Biochemist: The target is cell division protein ZapA from a Bacillota bacterium: MSAEGFPRQINNGKTRAVVRICGDEYIIRGDAEEEYIRHLAAIVDKKMREVQTSHPNQPRHKLALLAAINLADELERMREENKELMELIGEAK

The starting binder is: SKGTLNIRIRIKGITPEEAEELKRAFFILFVAAFGDSAEDVTVTARPDPDDPDIIQFDITVVYEDEDGNGSLIASYDDWDIEKIS

Structure prediction before any mutation:
Amino acid sequence: MSAEGFPRQINNGKTRAVVRICGDEYIIRGDAEEEYIRHLAAIVDKKMREVQTSHPNQPRHKLALLAAINLADELERMREENKELMELIGEAK
Amino acid sequence: SKGTLNIRIRIKGITPEEAEELKRAFFILFVAAFGDSAEDVTVTARPDPDDPDIIQFDITVVYEDEDGNGSLIASYDDWDIEKIS
């Protein structure tokens, strides 16, 4: 993000990122680049918001489970699409 | 009063890198979903002993049922998350 995003994140092997998820702010500290942490948080935020929109009156436990299932499903879909794309690319070579 | 949520998710055909990434995503997701109520979130992943193509994720959330307004600090491996607003 900005140059000011360099505090301890590169020097200690742990990076600090402030992110917003469903309207709340969090500090995430991890052994990854700040951009990666922000990207991952954005994916989580998007999935939680989609579930909240689709199931507006569900308790948070069910919303969390539904969002987690949607994350797992999206990963499987992306892998299936990559297999199909790799077959097409191999033919076009 | 406190509660505990235990969730097991089994996913077939993912790589170790994908599994690590999903562990981190689950960690963030469950911390954010419980927000002020979350006291601890743990996520583990291991190969299923009966099917090597399956990774089994175990998620445990310790949470406060009623008004648990306070600093949330959850940690997992080398990652931790603190709610600030």

Structural biologist: All structures here are computed, and each swap's effect is inferred from a model's assessment of the interface, not measured.

Biochemist: What does W79->I do, in the binder's last strand?

Structural biologist: It is predicted to diminish binding. The tryptophan lies against target I28, G30, Y36, I37 and L40 and hydrogen-bonds to D31. Isoleucine only grazes that site, probably being too small to fill it, and its side chain cannot hydrogen-bond. The starting sequence remains the working design.

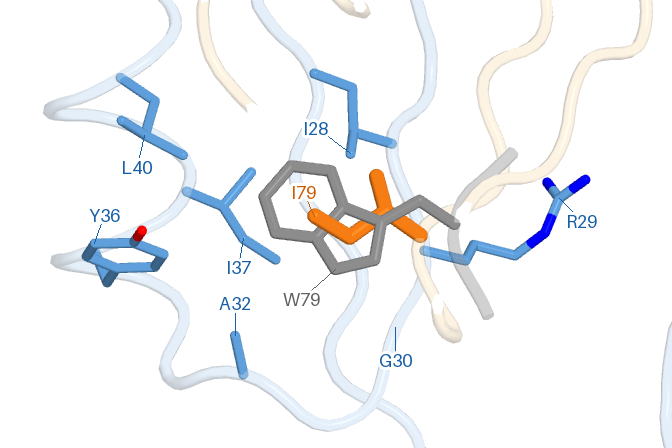
W79->I near target I28, Y36, I37 and L40, with the old side chain gray, the new one orange and target residues blue. Only one of the repeated predictions is pictured each time, with dashes for its possible hydrogen bonds; the text counts only contacts that most of the models share.

Biochemist: How about I11->R, I28->M and I81->Y together?

Structural biologist: The predicted effect is negative. R11 adds a salt bridge to target E76, and M28 reaches target I37 and A41. But Y81 only brushes target Y26 and I28, where isoleucine nestled. That loss may outweigh the gains, though the swaps cannot be separated.

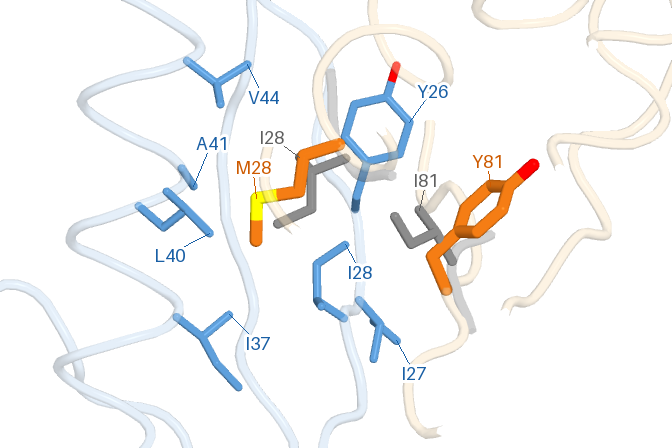
I28->M and I81->Y with target Y26, I28, I37 and A41.

Biochemist: And A33->V, in the binder's first helix?

Structural biologist: Binding is predicted to be far weaker, with no reliable placement of the binder. The alanine sits against target A64, apparently with no room for a branched side chain.

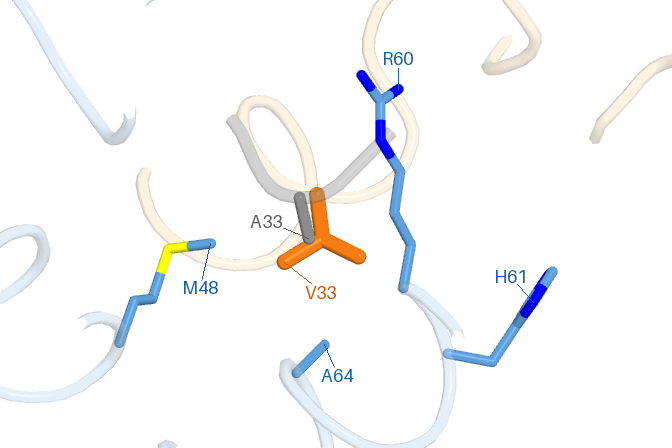
A33->V beside target R60, H61 and A64.

Biochemist: What about E21->K in that helix, with D78->G in a loop?

Structural biologist: The pair is predicted to boost binding and enters the working design. K21 touches target Y36, as glutamate did. G78 keeps the backbone hydrogen bond to target K14 while removing a negative charge beside target D31. Relieved repulsion is plausible, but either swap could be responsible.

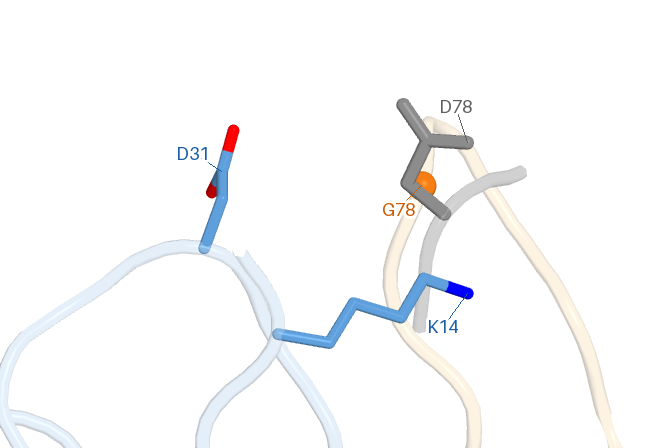
D78->G with target K14 and D31.

Biochemist: Next are I7->L, A25->I and F34->Y.

Structural biologist: This design is predicted to bind more tightly, so all three carry forward. In the helix, A25 hardly reached the target, whereas isoleucine meets its L40 and I43, which may fill a hydrophobic gap. L7 retains target L65, and Y34 retains H61 but loses R60. No swap earns sole credit.

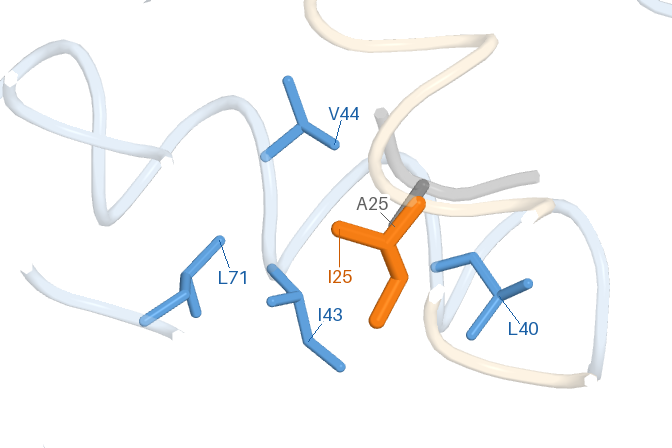
A25->I facing target L40, I43, V44 and L71.

Biochemist: What happens with R24->H, L29->M, A32->M and Y34->L, all in that helix?

Structural biologist: The predicted effect is strongly negative, and no dependable complex emerges. L29 had been seated among target V44, M48, A64, A67 and A68, and A32 against I21 and Y26. Longer methionines might crowd those spots, but the cause is unresolved.

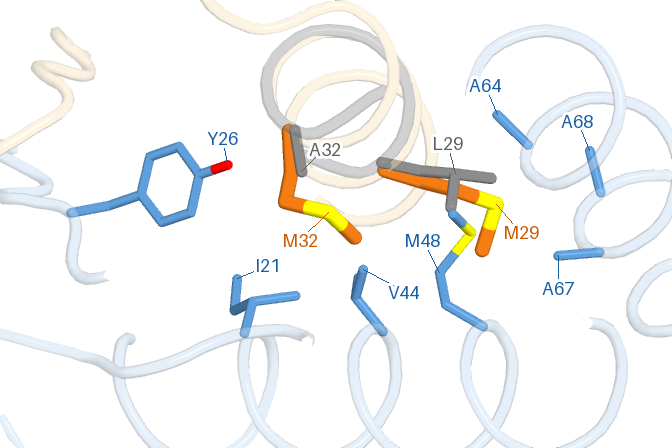
L29->M and A32->M amid target I21, Y26, V44, M48 and A64.

Biochemist: And I11->Y, K12->R, A32->F and E82->Y?

Structural biologist: They are predicted to diminish binding sharply, leaving the binder's position uncertain. Phenylalanine may be too large for alanine's place by target I21 and Y26. However, replacing E82 also removes the acid that paired with target R29, and the other swaps alter residues facing target A72 and E76.

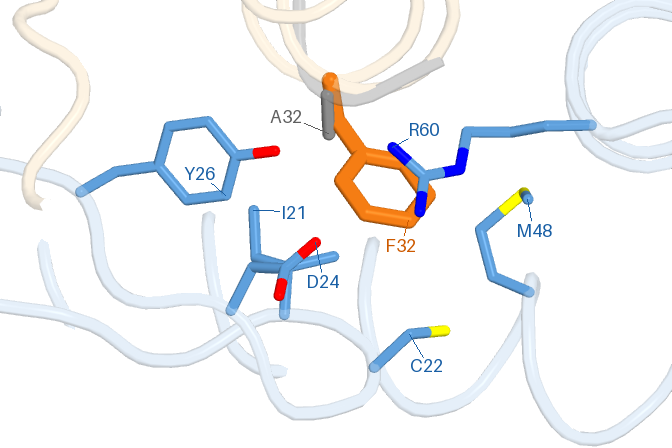
A32->F near target I21, Y26 and M48.

Biochemist: How do R24->P, L29->V and Y34->F fare?

Structural biologist: Much weaker binding is predicted, without a trustworthy arrangement to inspect. Proline could disrupt the helix where R24 leans on target L40, and valine may underfill leucine's pocket around target V44 and M48. Both are only inferences.

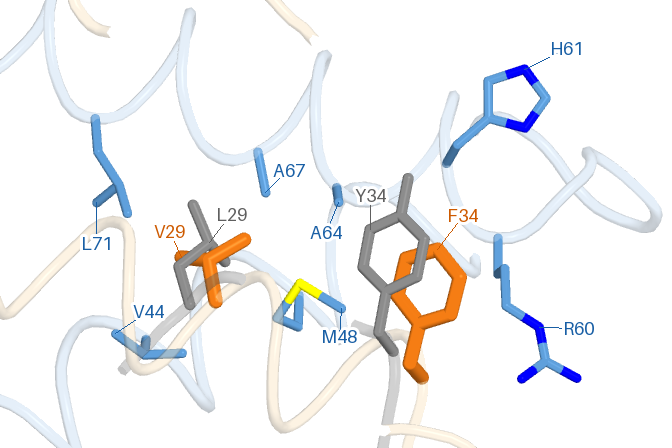
L29->V and Y34->F with target V44, M48, H61 and A64.

Biochemist: What about L7->V, A33->S, G78->E and D80->Y?

Structural biologist: This design is predicted to bind more weakly. E78 forms a salt bridge with target K14 but puts negative charge back near D31. Y80 gives up aspartate's bridges to target K14 and R29. V7 still touches target L65, while S33 gains a backbone hydrogen bond with R60 but adds bulk at a seemingly tight spot. Several could contribute.

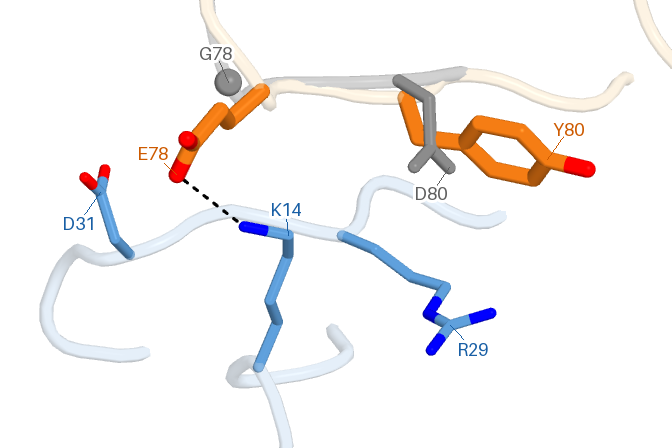
D80->Y and G78->E by target K14, R29 and D31.

Biochemist: Suppose the helix takes just I28->L and L29->M.

Structural biologist: The predicted effect is negative. L28 keeps the same target neighbours, I28, L40 and V44. M29 reaches target K47 but leaves A64, and binder A32 loses target Y26. Shape may matter here beyond hydrophobicity alone.

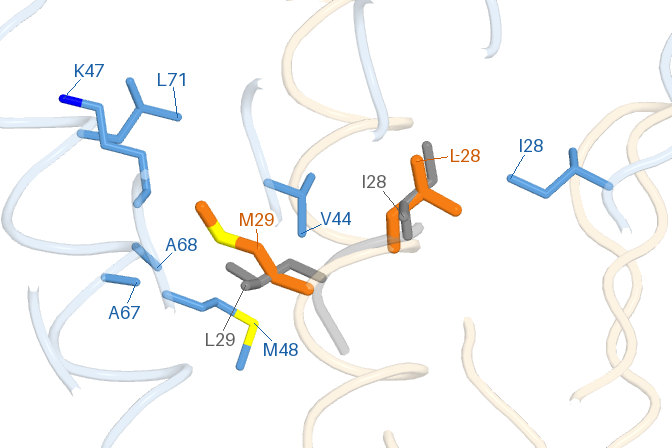
L29->M and I28->L among target I28, V44, K47 and M48.

Biochemist: What does D80->V do alone?

Structural biologist: Predicted binding is essentially unchanged, and the working design keeps aspartate. Valine loses the salt bridges to target K14 and R29 but preserves the backbone pairing with R29. Those bridges therefore seem dispensable, as exposed ones often are.

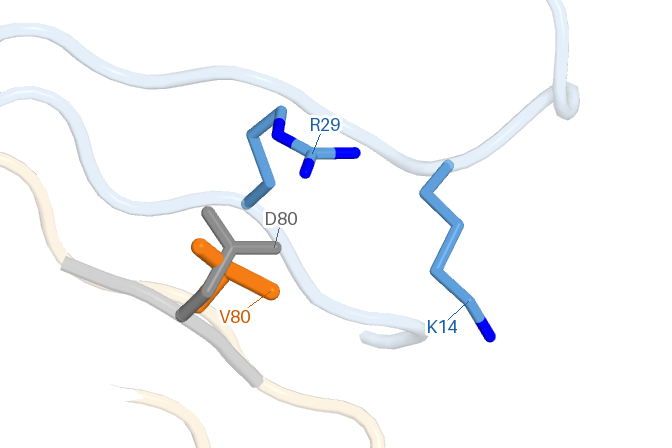
D80->V next to target K14 and R29.

Biochemist: And L7->Q, in the first strand, with E18->S in the helix?

Structural biologist: The predicted effect is neutral, so neither is adopted. Glutamine rests on target L65 as leucine did, while serine drops the salt bridge to target R79. Both positions look tolerant, unless the effects cancel.

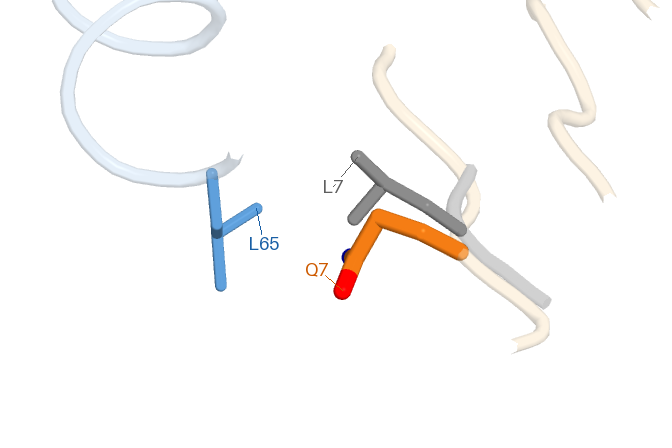
L7->Q against target L65.

Biochemist: How about R10->Q, I25->L, L29->Q and K83->N?

Structural biologist: Together they are predicted to diminish binding greatly. Q29 hydrogen-bonds to the backbone of target A64, but burying an amide among V44, M48, A67 and A68 probably costs more than that repays. N83 also loses target D24. L25 keeps target L40 and I43, and position 10 had little contact to lose.

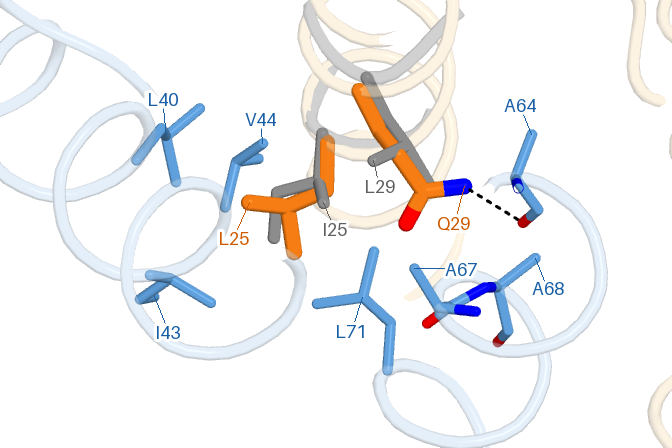
L29->Q and I25->L with target L40, I43, V44 and A64.

Biochemist: What about I14->K, in a binder loop?

Structural biologist: Weaker binding is predicted. Lysine still touches target L75, as isoleucine did, but brings a positive charge close to target R79, and repulsion is the likely cost.

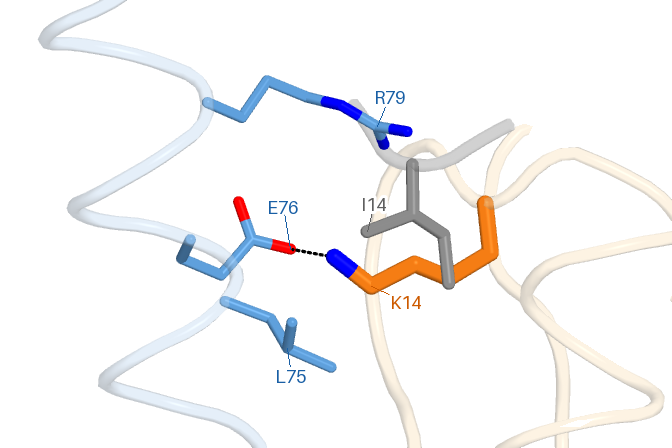
I14->K near target L75, E76 and R79.

Biochemist: Next come R24->A, F30->L, V62->E and D80->E.

Structural biologist: The predicted effect is severely negative, with no credible docking. R24 had touched target L40, and F30's ring covered A64, L65 and A68, so smaller residues may leave gaps. V62 makes no lasting target contact, though a charge there might disturb the binder's fold. Position 80 tolerated valine, making it a less likely culprit.

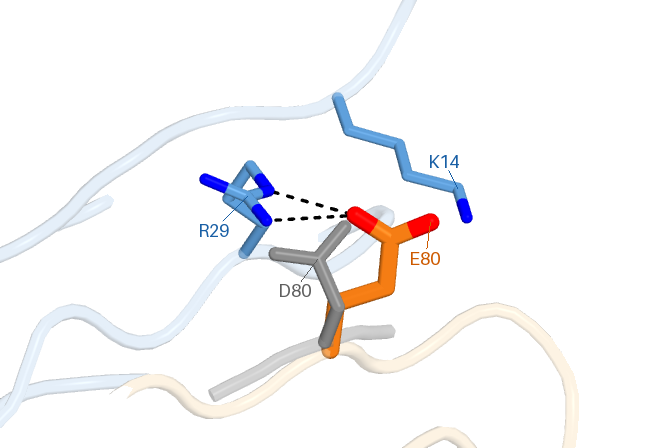
D80->E beside target K14 and R29.

Biochemist: What does A33->G do?

Structural biologist: It is predicted to boost binding and joins the working design. Alanine only skimmed target R60, H61 and A64, whereas glycine makes a backbone-to-backbone hydrogen bond with H61. Losing the methyl seems to allow a closer approach, consistent with valine's large predicted penalty here.

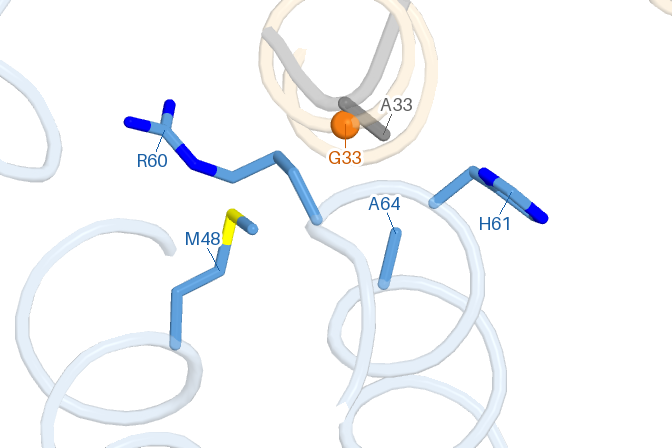
A33->G by target R60, H61 and A64.

Biochemist: And Y34->Q, A38->L, D48->A and D80->T?

Structural biologist: Tighter binding is predicted, and the working design takes all four. The contacts don't explain it. Q34 has less contact with target H61 than tyrosine had, and loop positions 38 and 48 stay off the interface. T80 sheds the salt bridges while keeping its backbone pairing with target R29.

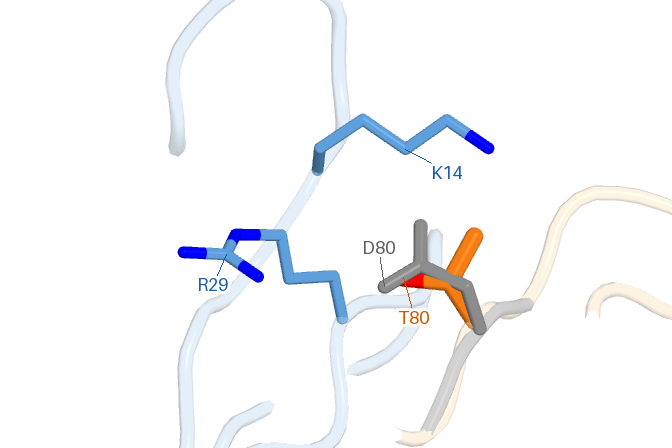
D80->T with target K14 and R29.

Biochemist: What about K21->E, L22->M, R24->A and K83->I?

Structural biologist: This design is predicted to bind far more weakly. I83 loses lysine's salt bridge to target D24, A24 scarcely reaches target L40, and binder W79 loses its hydrogen bond to target D31. E21 gains one to target Y36, and M22 retains L75. The losses may add up, but none is isolated.

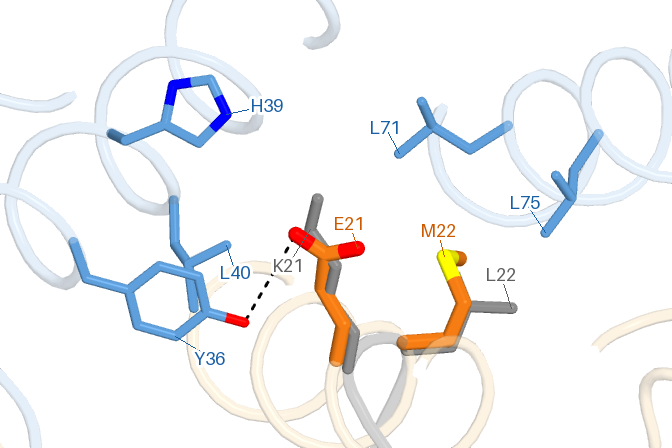
K21->E and L22->M near target Y36, L40 and L75.

Biochemist: And I84->P, in the last strand?

Structural biologist: It is predicted to diminish binding. Proline still touches target I27 but lacks an amide hydrogen, and the backbone pairing with target E25 disappears. Binder S85 loses its hydrogen bond to E25 too, suggesting that the strand's end frays.

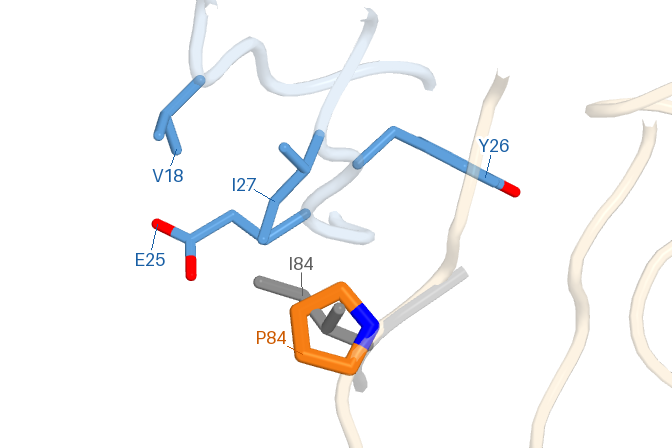
I84->P alongside target E25, Y26 and I27.

Biochemist: Which design comes out best overall?

Structural biologist: The working design, carrying I7->L, E21->K, A25->I, A33->G, F34->Q, A38->L, D48->A, D78->G and D80->T. It is predicted to bind far more tightly than the start, with a confidently modelled interface.

Its sequence is: SKGTLNLRIRIKGITPEEAEKLKRIFFILFVAGQGDSLEDVTVTARPAPDDPDIIQFDITVVYEDEDGNGSLIASYDGWTIEKIS

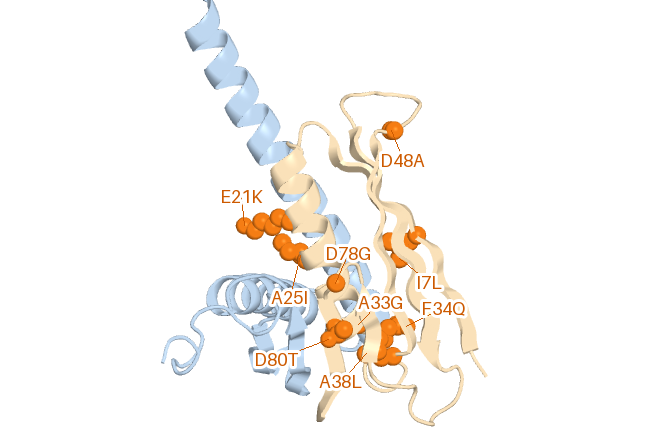
The final complex, with the target pale blue, the binder pale orange and side chains that differ from the start as orange spheres.

Biochemist: So what does this target want from a binder?

Structural biologist: The predictions favor a hydrophobic helix face and a paired strand. On the binder's helix, they favor I25 and I28 against target L40, L29 in the pocket by target V44 and M48, and F30 over target A64 to A68. They also favor alanine at 32 and glycine at 33. Of these preferences, only that at 33 rests on single swaps.

On the binder's strand, they favor backbone hydrogen bonds from positions 80, 82 and 84 to target R29, I27 and E25. The large W79 ring fills the site by target Y36 and L40, I81 lies against target Y26, and K83 pairs with target D24. Position 80 needs no charge.

The predictions argue against bulk at 33, shrinking W79, proline at 84 and positive charge near target R79. More tentatively, they disfavor large residues at 32, replacing L29 and placing an acid beside target D31.